The target is the group-specific protein from Bacillus, possibly one domain of it: MSPYSKITVSSGKTYMTPFDLQHLIEKMMSGNNGKICDEFIQIVTIDTETGEEKQVVLNPQQIVVMEEAKFKRTPHVPAVFKYENQ

The starting binder is a nanobody, numbered sequentially along its chain: QVQLVESGGGSAQPGGSLRLSCAVSGSIGKINAMGWFRQAPGKQRELVARIIAATDTENYADSVKGRFTISRDNGWNTVYLQSNSLKPEDSAVYYCNVRTFSSSISGVYDYWGQGTQVTVSS

Predicted starting complex, target first:
Amino acid sequence: MSPYSKITVSSGKTYMTPFDLQHLIEKMMSGNNGKICDEFIQIVTIDTETGEEKQVVLNPQQIVVMEEAKFKRTPHVPAVFKYENQ
Amino acid sequence: QVQLVESGGGSAQPGGSLRLSCAVSGSIGKINAMGWFRQAPGKQRELVARIIAATDTENYADSVKGRFTISRDNGWNTVYLQSNSLKPEDSAVYYCNVRTFSSSISGVYDYWGQGTQVTVSS
């Protein structure tokens, strides 16, 4: 499963996105010159605990940090194991 | 082309059990969640249970907690609902749902199965 990313904007607000850093960088940069896009971009954000999605329109010029997300995962119990232990 | 195929529905006596399965095929994007919704005649579709892909957190409707168990295979190709201690109030059409993100950074999709009937005699 692809990594998630966290975006921090100049206000200190953070957003969790389901896209890895390389994908975000490609969308936030215009052309091949490495400059951050100066147009507003719509991105889906997610609460990783509830799965709640929100559409956020953000100004890429206000992004301070984009980083790989760190969060806790619930240990996976395969379906066969769950039913065999009933 | 994404297909969701439910199976395992049918009739049960009160206190009985059914195991629903949903086979997911086709090219789906990055999964947000997989789960089950249900709809009885004259009622709104309601969430029964789902698994959040990021954390494997399981969410259940209050009416089914302790009686129903959601699970998945390792590859997200199948989601299951083990429905124990069935009540007549559980009678409904059960729909498999897969919620995904697209390759677009704003894109989300919902995929629904055709539904499988669960009938618990009164």

All structures and effects on binding here are a prediction model's presumably reasonable guesses, not measurements.

The first mutant is Phe101Leu/Ser104Gln, in the binder's CDR3. Phe101 rests against target Pro18, Val44, Ile46 and Glu53, while Ser104 only grazes target Phe19. Carrying both substitutions, the binder is predicted to be much weaker than the starting design, which remains the baseline. No reliable pose emerges. Leucine may be too small for this largely hydrophobic patch, but the pair cannot separate the two effects.

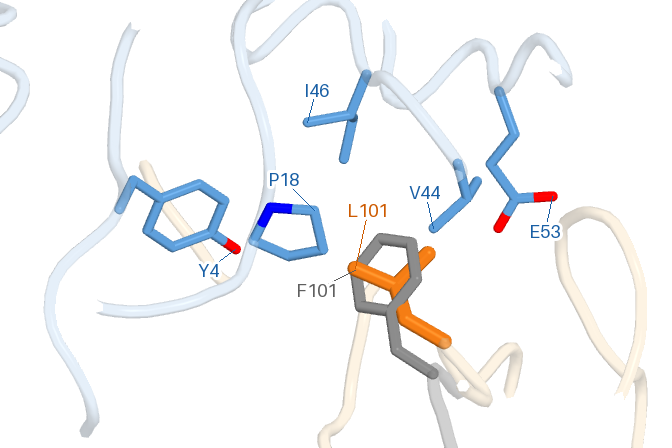
Phe101Leu, laid onto the baseline pose near target Pro18, Val44, Ile46 and Glu53, with the old side chain gray, the new one orange and target residues blue. The close-ups each come from a single predicted structure, whose polar contacts are dashed; the text goes by what most predictions agree on, which may be fewer bonds.

Ser104Asn/Ser106Thr alters two CDR3 serines. Ser106 lies against target Gln42, and its backbone hydrogen-bonds to target Gln55. Once these substitutions are introduced, the predicted interaction weakens. Asn104 only brushes the target, and Thr106 keeps the hydrogen bond but leaves Gln42. The pose shifts and some CDR2 and framework contacts disappear, so the cost may be spread across the interface.

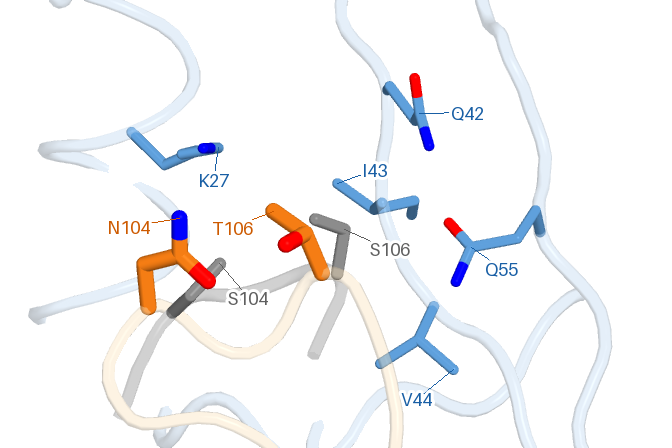
Ser104Asn/Ser106Thr near target Lys27, Gln42, Val44 and Gln55.

Ile52Pro/Ser106Arg changes the same Ser106 along with CDR2's Ile52, which sits against target Thr50 and Gly51. Per the model, the pair greatly impairs recognition of the target, leaving no dependable pose. Proline removes a backbone NH and arginine adds a long, charged side chain; either could be responsible.

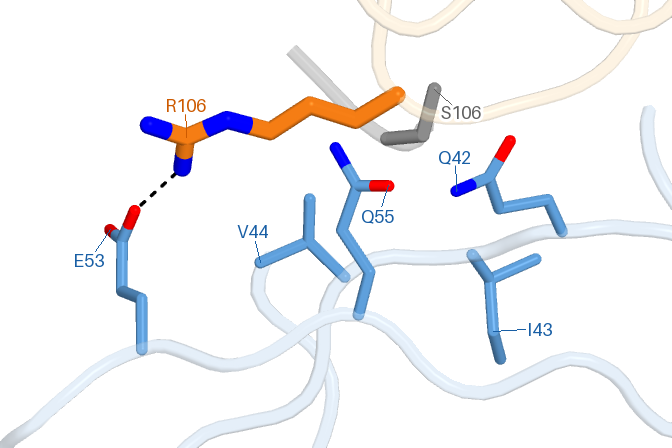
Ser106Arg near target Gln42, Val44, Glu53 and Gln55.

Lys30Trp replaces a CDR1 lysine that hydrogen-bonds to the backbone of target Pro3 and Pro18 and leans on target Tyr4 and Pro18. With tryptophan, the binder is probably far weaker than the baseline, and the model cannot place it with confidence. A flexible lysine can offer its amino group to two carbonyls, which a bulky, rigid indole presumably cannot imitate.

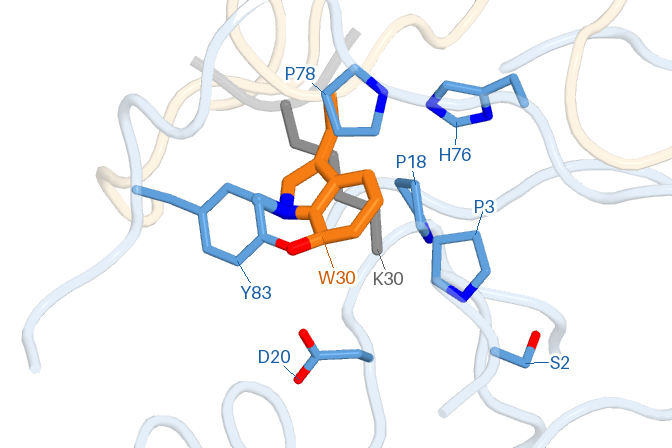
Lys30Trp near target Pro3, Pro18 and Asp20.

Ala53Val enlarges a CDR2 residue whose backbone hydrogen-bonds to target Arg73. Once valine is introduced, the modelled interaction weakens sharply and the pose becomes uncertain. A backbone contact does not explain this, though a branched side chain might crowd the loop or change its shape.

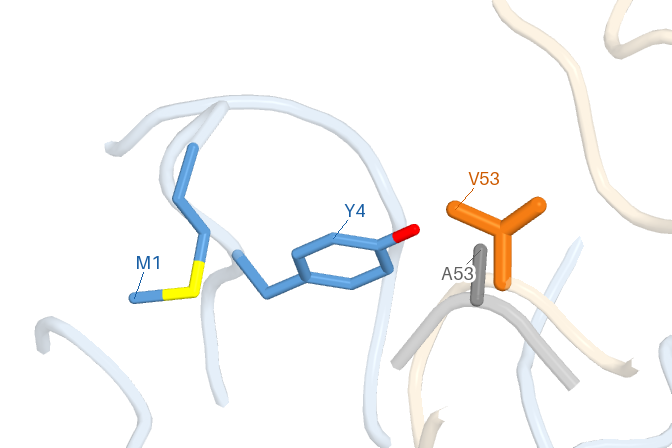
Ala53Val near target Met1 and Tyr4.

Ser106Gln/Val108Lys changes the CDR3 serine beside target Gln42 and a valine that touches target Val44 and Glu53. Per the model, the pair probably impairs recognition, and no trustworthy pose is found. Lysine might seem a natural partner for Glu53, but it also brings charge next to the hydrophobic Val44. Its effect cannot be separated from that of the glutamine.

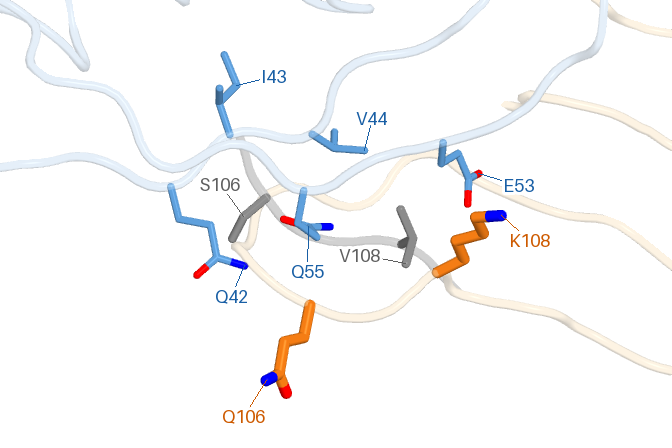
Ser106Gln/Val108Lys, laid onto the baseline pose near target Gln42, Val44, Glu53 and Gln55.

Ile52Leu/Arg99Tyr reshapes the CDR2 side chain next to target Thr50 and Gly51 and removes a CDR3 arginine that forms a salt bridge with target Glu53. Carrying both, the binder is predicted to be far weaker, with no settled pose. Loss of the charge pair is a plausible cause, although the leucine may contribute.

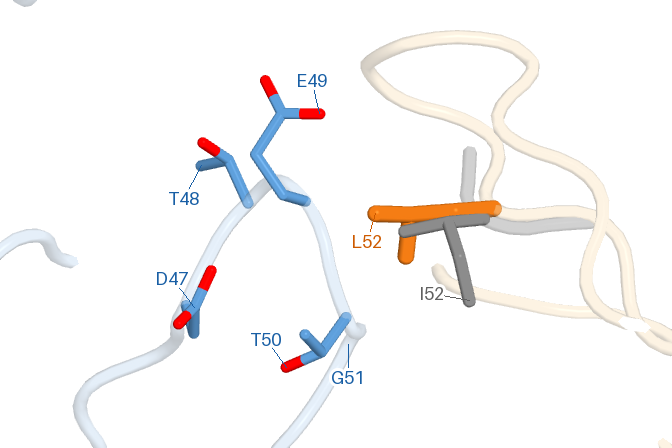
Ile52Leu, laid onto the baseline pose near target Thr48, Thr50 and Gly51.

In Ile31Leu/Phe101Ile, CDR1's Ile31 starts with only a glancing contact to target Tyr4, while Phe101 covers the patch around target Val44 and Ile46. Once the pair is introduced, the computed interaction weakens greatly and the binder has no reliable placement. Suspicion again falls on the lost aromatic ring, though it is not isolated here.

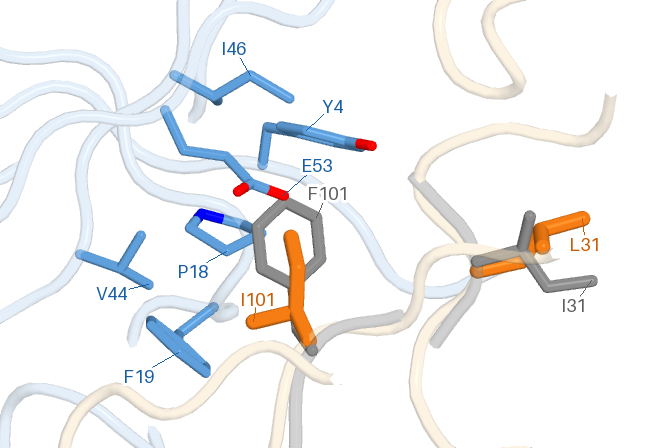
Ile31Leu/Phe101Ile, laid onto the baseline pose near target Tyr4, Pro18, Val44 and Ile46.

Ile52Phe/Ser106Tyr puts rings at the binder positions facing target Thr50 and Gly51 and target Gln42. Per the model, recognition stays about the same, so the baseline is unchanged. The pose, however, shifts. Phe52 lies on target Gly51 and Glu52. Tyr106 meets target Phe19, His23, Lys27 and Ile43 and pairs its backbone with target Val44, the contacts that binder Ile105 makes in the baseline. CDR3 appears to slip by one residue, so an unchanged outcome can conceal a different arrangement.

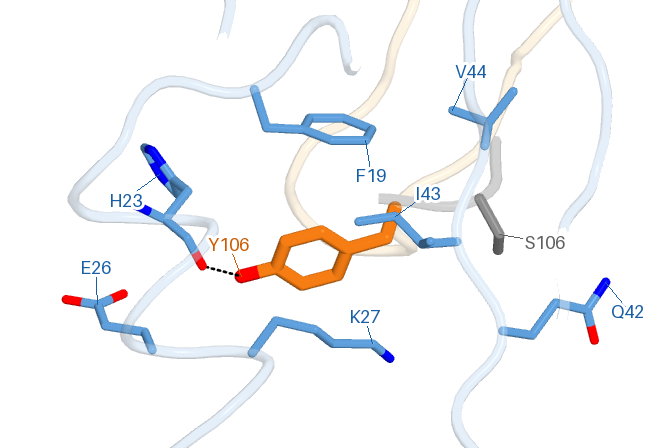
Ser106Tyr near target Phe19, His23, Lys27, Ile43 and Val44.

Asn32Ser/Ile52His changes two binder residues facing the same stretch of target. CDR1's Asn32 hydrogen-bonds to target Glu53 and the backbone of Gly51, and Ile52 touches target Thr50 and Gly51. Carrying this pair, the binder is predicted to be stronger, and it becomes the baseline. Ser32 keeps the bond to Glu53, while His52 lies against Gly51 and Glu52. Binder Thr55 gains a hydrogen bond to the backbone of target Thr50, as binder Ala53 and Ala54 lose theirs to target Arg73. A smaller residue beside a flat, polar ring may let CDR2 settle better, but the credit belongs to the pair.

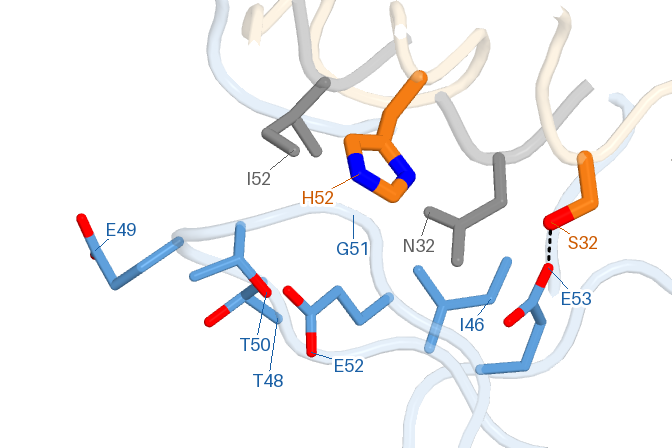
Asn32Ser/Ile52His near target Thr50, Gly51, Glu52 and Glu53.

Lys30Trp/His52Gln replaces the lysine bonded to the backbone of target Pro3 and Pro18, and the new histidine on target Gly51 and Glu52. Once both are introduced, the predicted interaction weakens drastically, with no credible pose. Lys30Trp does as much alone, so this mutant says little about glutamine.

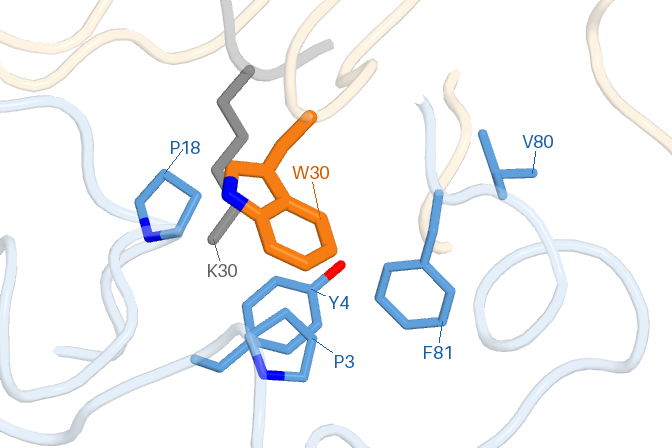
Lys30Trp near target Pro3, Tyr4 and Pro18.

Ser103Asp/Gly107Ala lies in CDR3, where Ser103 hydrogen-bonds through its backbone to target His23 and Gly107 just brushes target Val44 and Gln55. Per the model, the pair probably leaves recognition intact, and it is not carried forward. Asp103 keeps the bond, and Ala107 remains at the margin. A contact made by the backbone can plausibly survive a change of side chain.

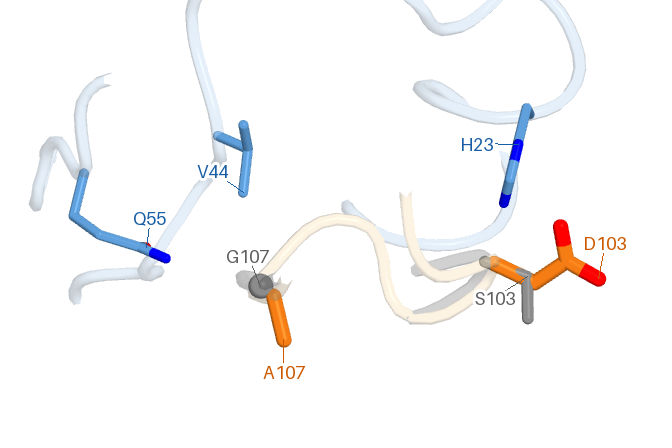
Ser103Asp/Gly107Ala near target His23, Val44 and Gln55.

Ile105Leu alters a CDR3 residue nestled among target Phe19, the helix residues His23 and Lys27, and the strand residue Ile43, with its backbone bonded to that of target Val44. Carrying leucine, the binder is probably stronger, and this mutant becomes the baseline. Leu105 keeps these contacts except the packing against His23, and binder Ala54 regains its bond to target Arg73. Branching farther from the backbone may suit the space between helix and strand, though the contacts alone do not explain the gain.

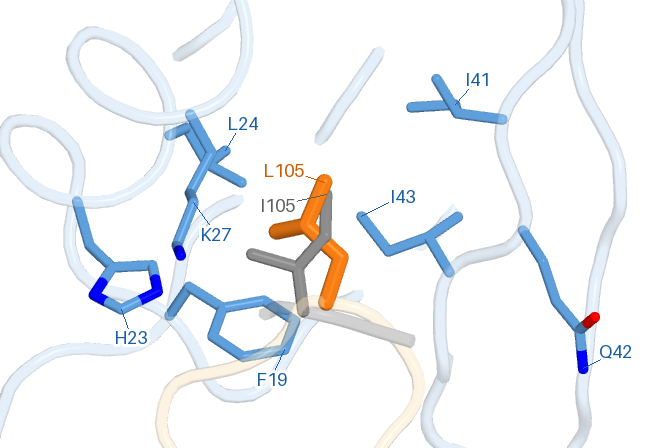
Ile105Leu near target Phe19, His23, Lys27 and Ile43.

Tyr109Asp changes a CDR3 residue with no lasting contact to the target. Once aspartate is introduced, the modelled interaction persists essentially unaltered, and the baseline keeps its tyrosine. Asp109 also stays clear of the target, which likely explains why so large a chemical change matters so little.

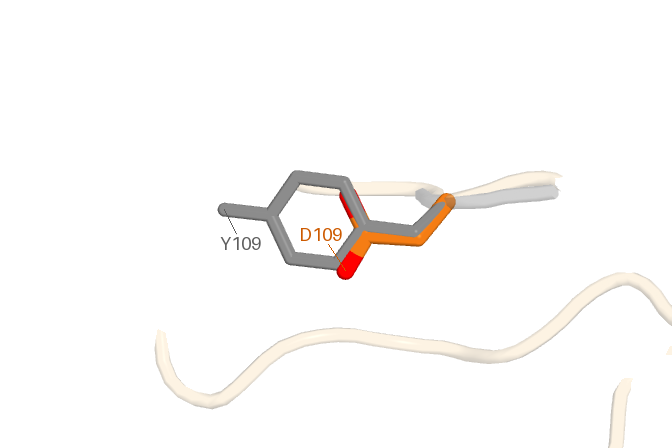
Tyr109Asp, with no target residue close enough to be drawn.

Ala54Pro/Asp110Asn combines CDR2 and CDR3 substitutions. Ala54 touches target Tyr4, Ile46 and Phe71 and bonds through its backbone to target Arg73, whereas Asp110 makes no steady contact. Per the model, the pair enhances recognition, and both substitutions enter the baseline. Pro54 keeps the three packing partners but gives up the hydrogen bond, and Asn110 remains off the interface. Proline may stiffen the loop while presenting a nonpolar ring to a hydrophobic patch. Removing a negative charge could also help against this acid-rich surface, and the two effects are not separated.

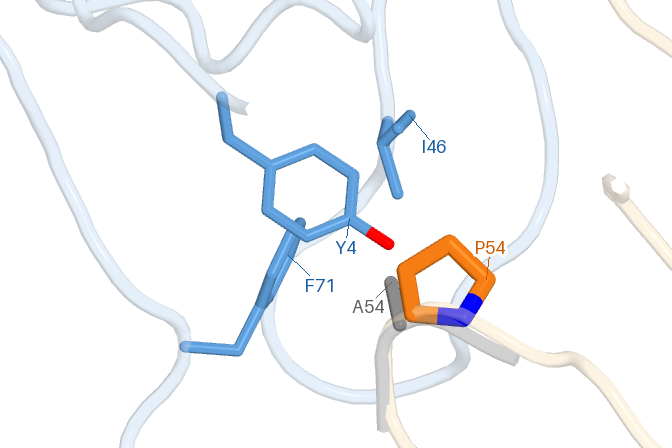
Ala54Pro near target Tyr4, Ile46 and Phe71.

Thr55Tyr/Thr57Glu replaces two CDR2 threonines. Both hydrogen-bond to the backbone of target Thr50, and Thr55 also bonds to the backbone of target Gly51 and lies against Thr50, Gly51 and Phe71. Carrying the pair, the binder is expected to be much weaker, and its pose is unresolved. Short hydroxyl side chains seem suited to this close approach. Tyrosine holds its hydroxyl much farther out, and glutamate cannot normally donate a hydrogen bond.

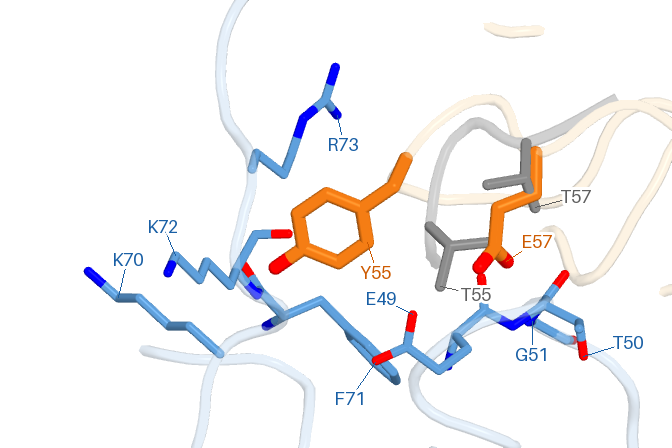
Thr55Tyr/Thr57Glu, laid onto the baseline pose near target Glu49, Thr50, Gly51 and Phe71.

Phe101Leu now appears alone, with the phenylalanine still spanning target Pro18, Val44, Ile46 and Glu53. Once leucine is introduced, the predicted interaction weakens greatly. Leu101 reaches Pro18 and Val44 but neither Ile46 nor Glu53, and binder Lys30 and Thr55 also lose contacts. The full ring appears necessary to cover this patch, consistent with both earlier mutants at this position.

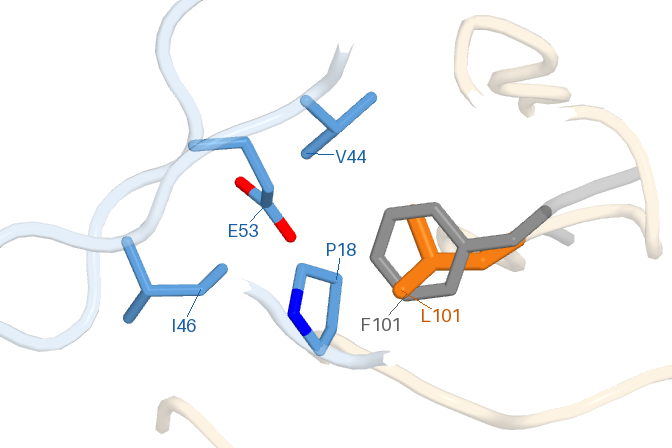
Phe101Leu near target Pro18, Val44, Ile46 and Glu53.

Ser32Lys/Thr55Asn replaces the serine bonded to target Glu53 and the threonine bonded to the backbone of target Thr50 and Gly51. Per the model, the pair severely impairs recognition, and no convincing pose results. Lysine may be too long for its site despite the favorable charge, or asparagine may miss the threonine's bonding geometry.

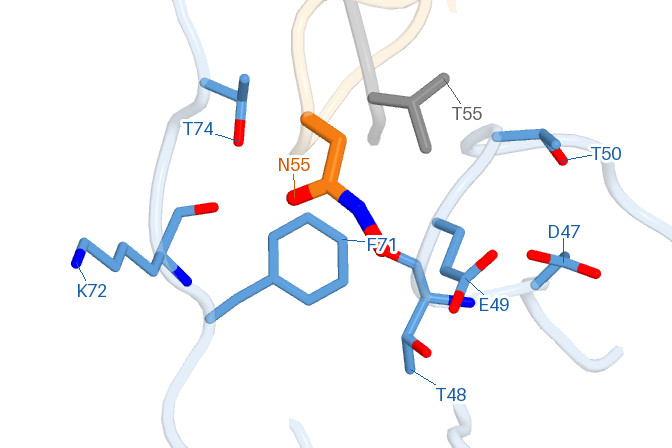
Thr55Asn near target Thr48, Thr50 and Phe71.

His52Leu removes a ring that, in this baseline, both rests on target Gly51 and Glu52 and hydrogen-bonds to the Gly51 backbone. Carrying leucine, the binder is probably weaker, so histidine stays. Leu52 retains the packing but cannot make the hydrogen bond, and binder Thr55 loses its own bond to Gly51. Histidine's advantage therefore seems to come from polarity as well as shape.

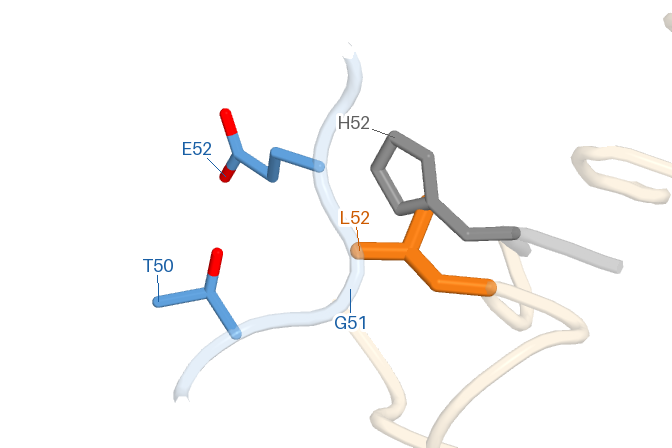
His52Leu near target Thr50, Gly51 and Glu52.

The best design overall carries Asn32Ser/Ile52His/Ala54Pro/Ile105Leu/Asp110Asn. It is predicted to bind far better than the starting nanobody, with a confidently modelled interface.

Its sequence is: QVQLVESGGGSAQPGGSLRLSCAVSGSIGKISAMGWFRQAPGKQRELVARIHAPTDTENYADSVKGRFTISRDNGWNTVYLQSNSLKPEDSAVYYCNVRTFSSSLSGVYNYWGQGTQVTVSS

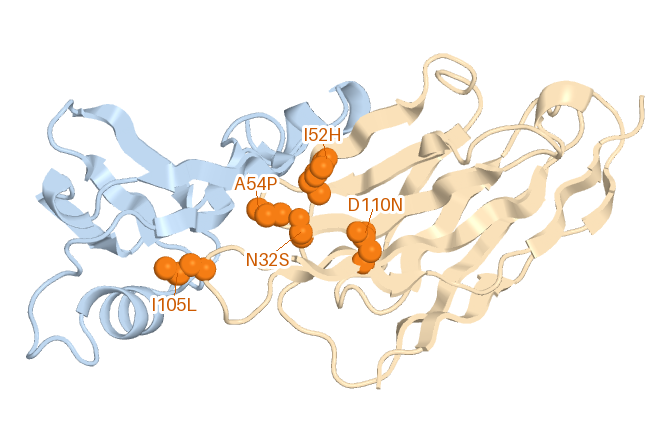
The whole final complex, with the target pale blue, the binder pale orange and the side chains that differ from the start as orange spheres.

The predictions favor a binder that covers this target's hydrophobic patches and hydrogen-bonds to its exposed backbone. Binder position 101 calls for phenylalanine over target Pro18, Val44 and Ile46. Position 105 prefers leucine to isoleucine beside target Phe19, Lys27 and Ile43, and proline at 54, tested only together with Asn110, suits target Tyr4, Ile46 and Phe71. Among the polar contacts, binder Lys30 reaches the backbone of target Pro3 and Pro18, while binder His52, Thr55 and Thr57 hold the backbone of target Thr50 and Gly51. Binder Ser32 and Arg99 engage target Glu53, and binder Asp56 pairs with target Arg73, although none of these three is tested alone.

The predictions argue against a smaller aliphatic side chain at binder position 101, tryptophan at 30, valine at 53 and leucine at 52. Replacing Arg99 or the two CDR2 threonines also looks risky, though that evidence comes from paired substitutions. Binder positions 103, 107 and 109, which meet the target through the backbone, marginally or not at all, appear to leave the most room for change.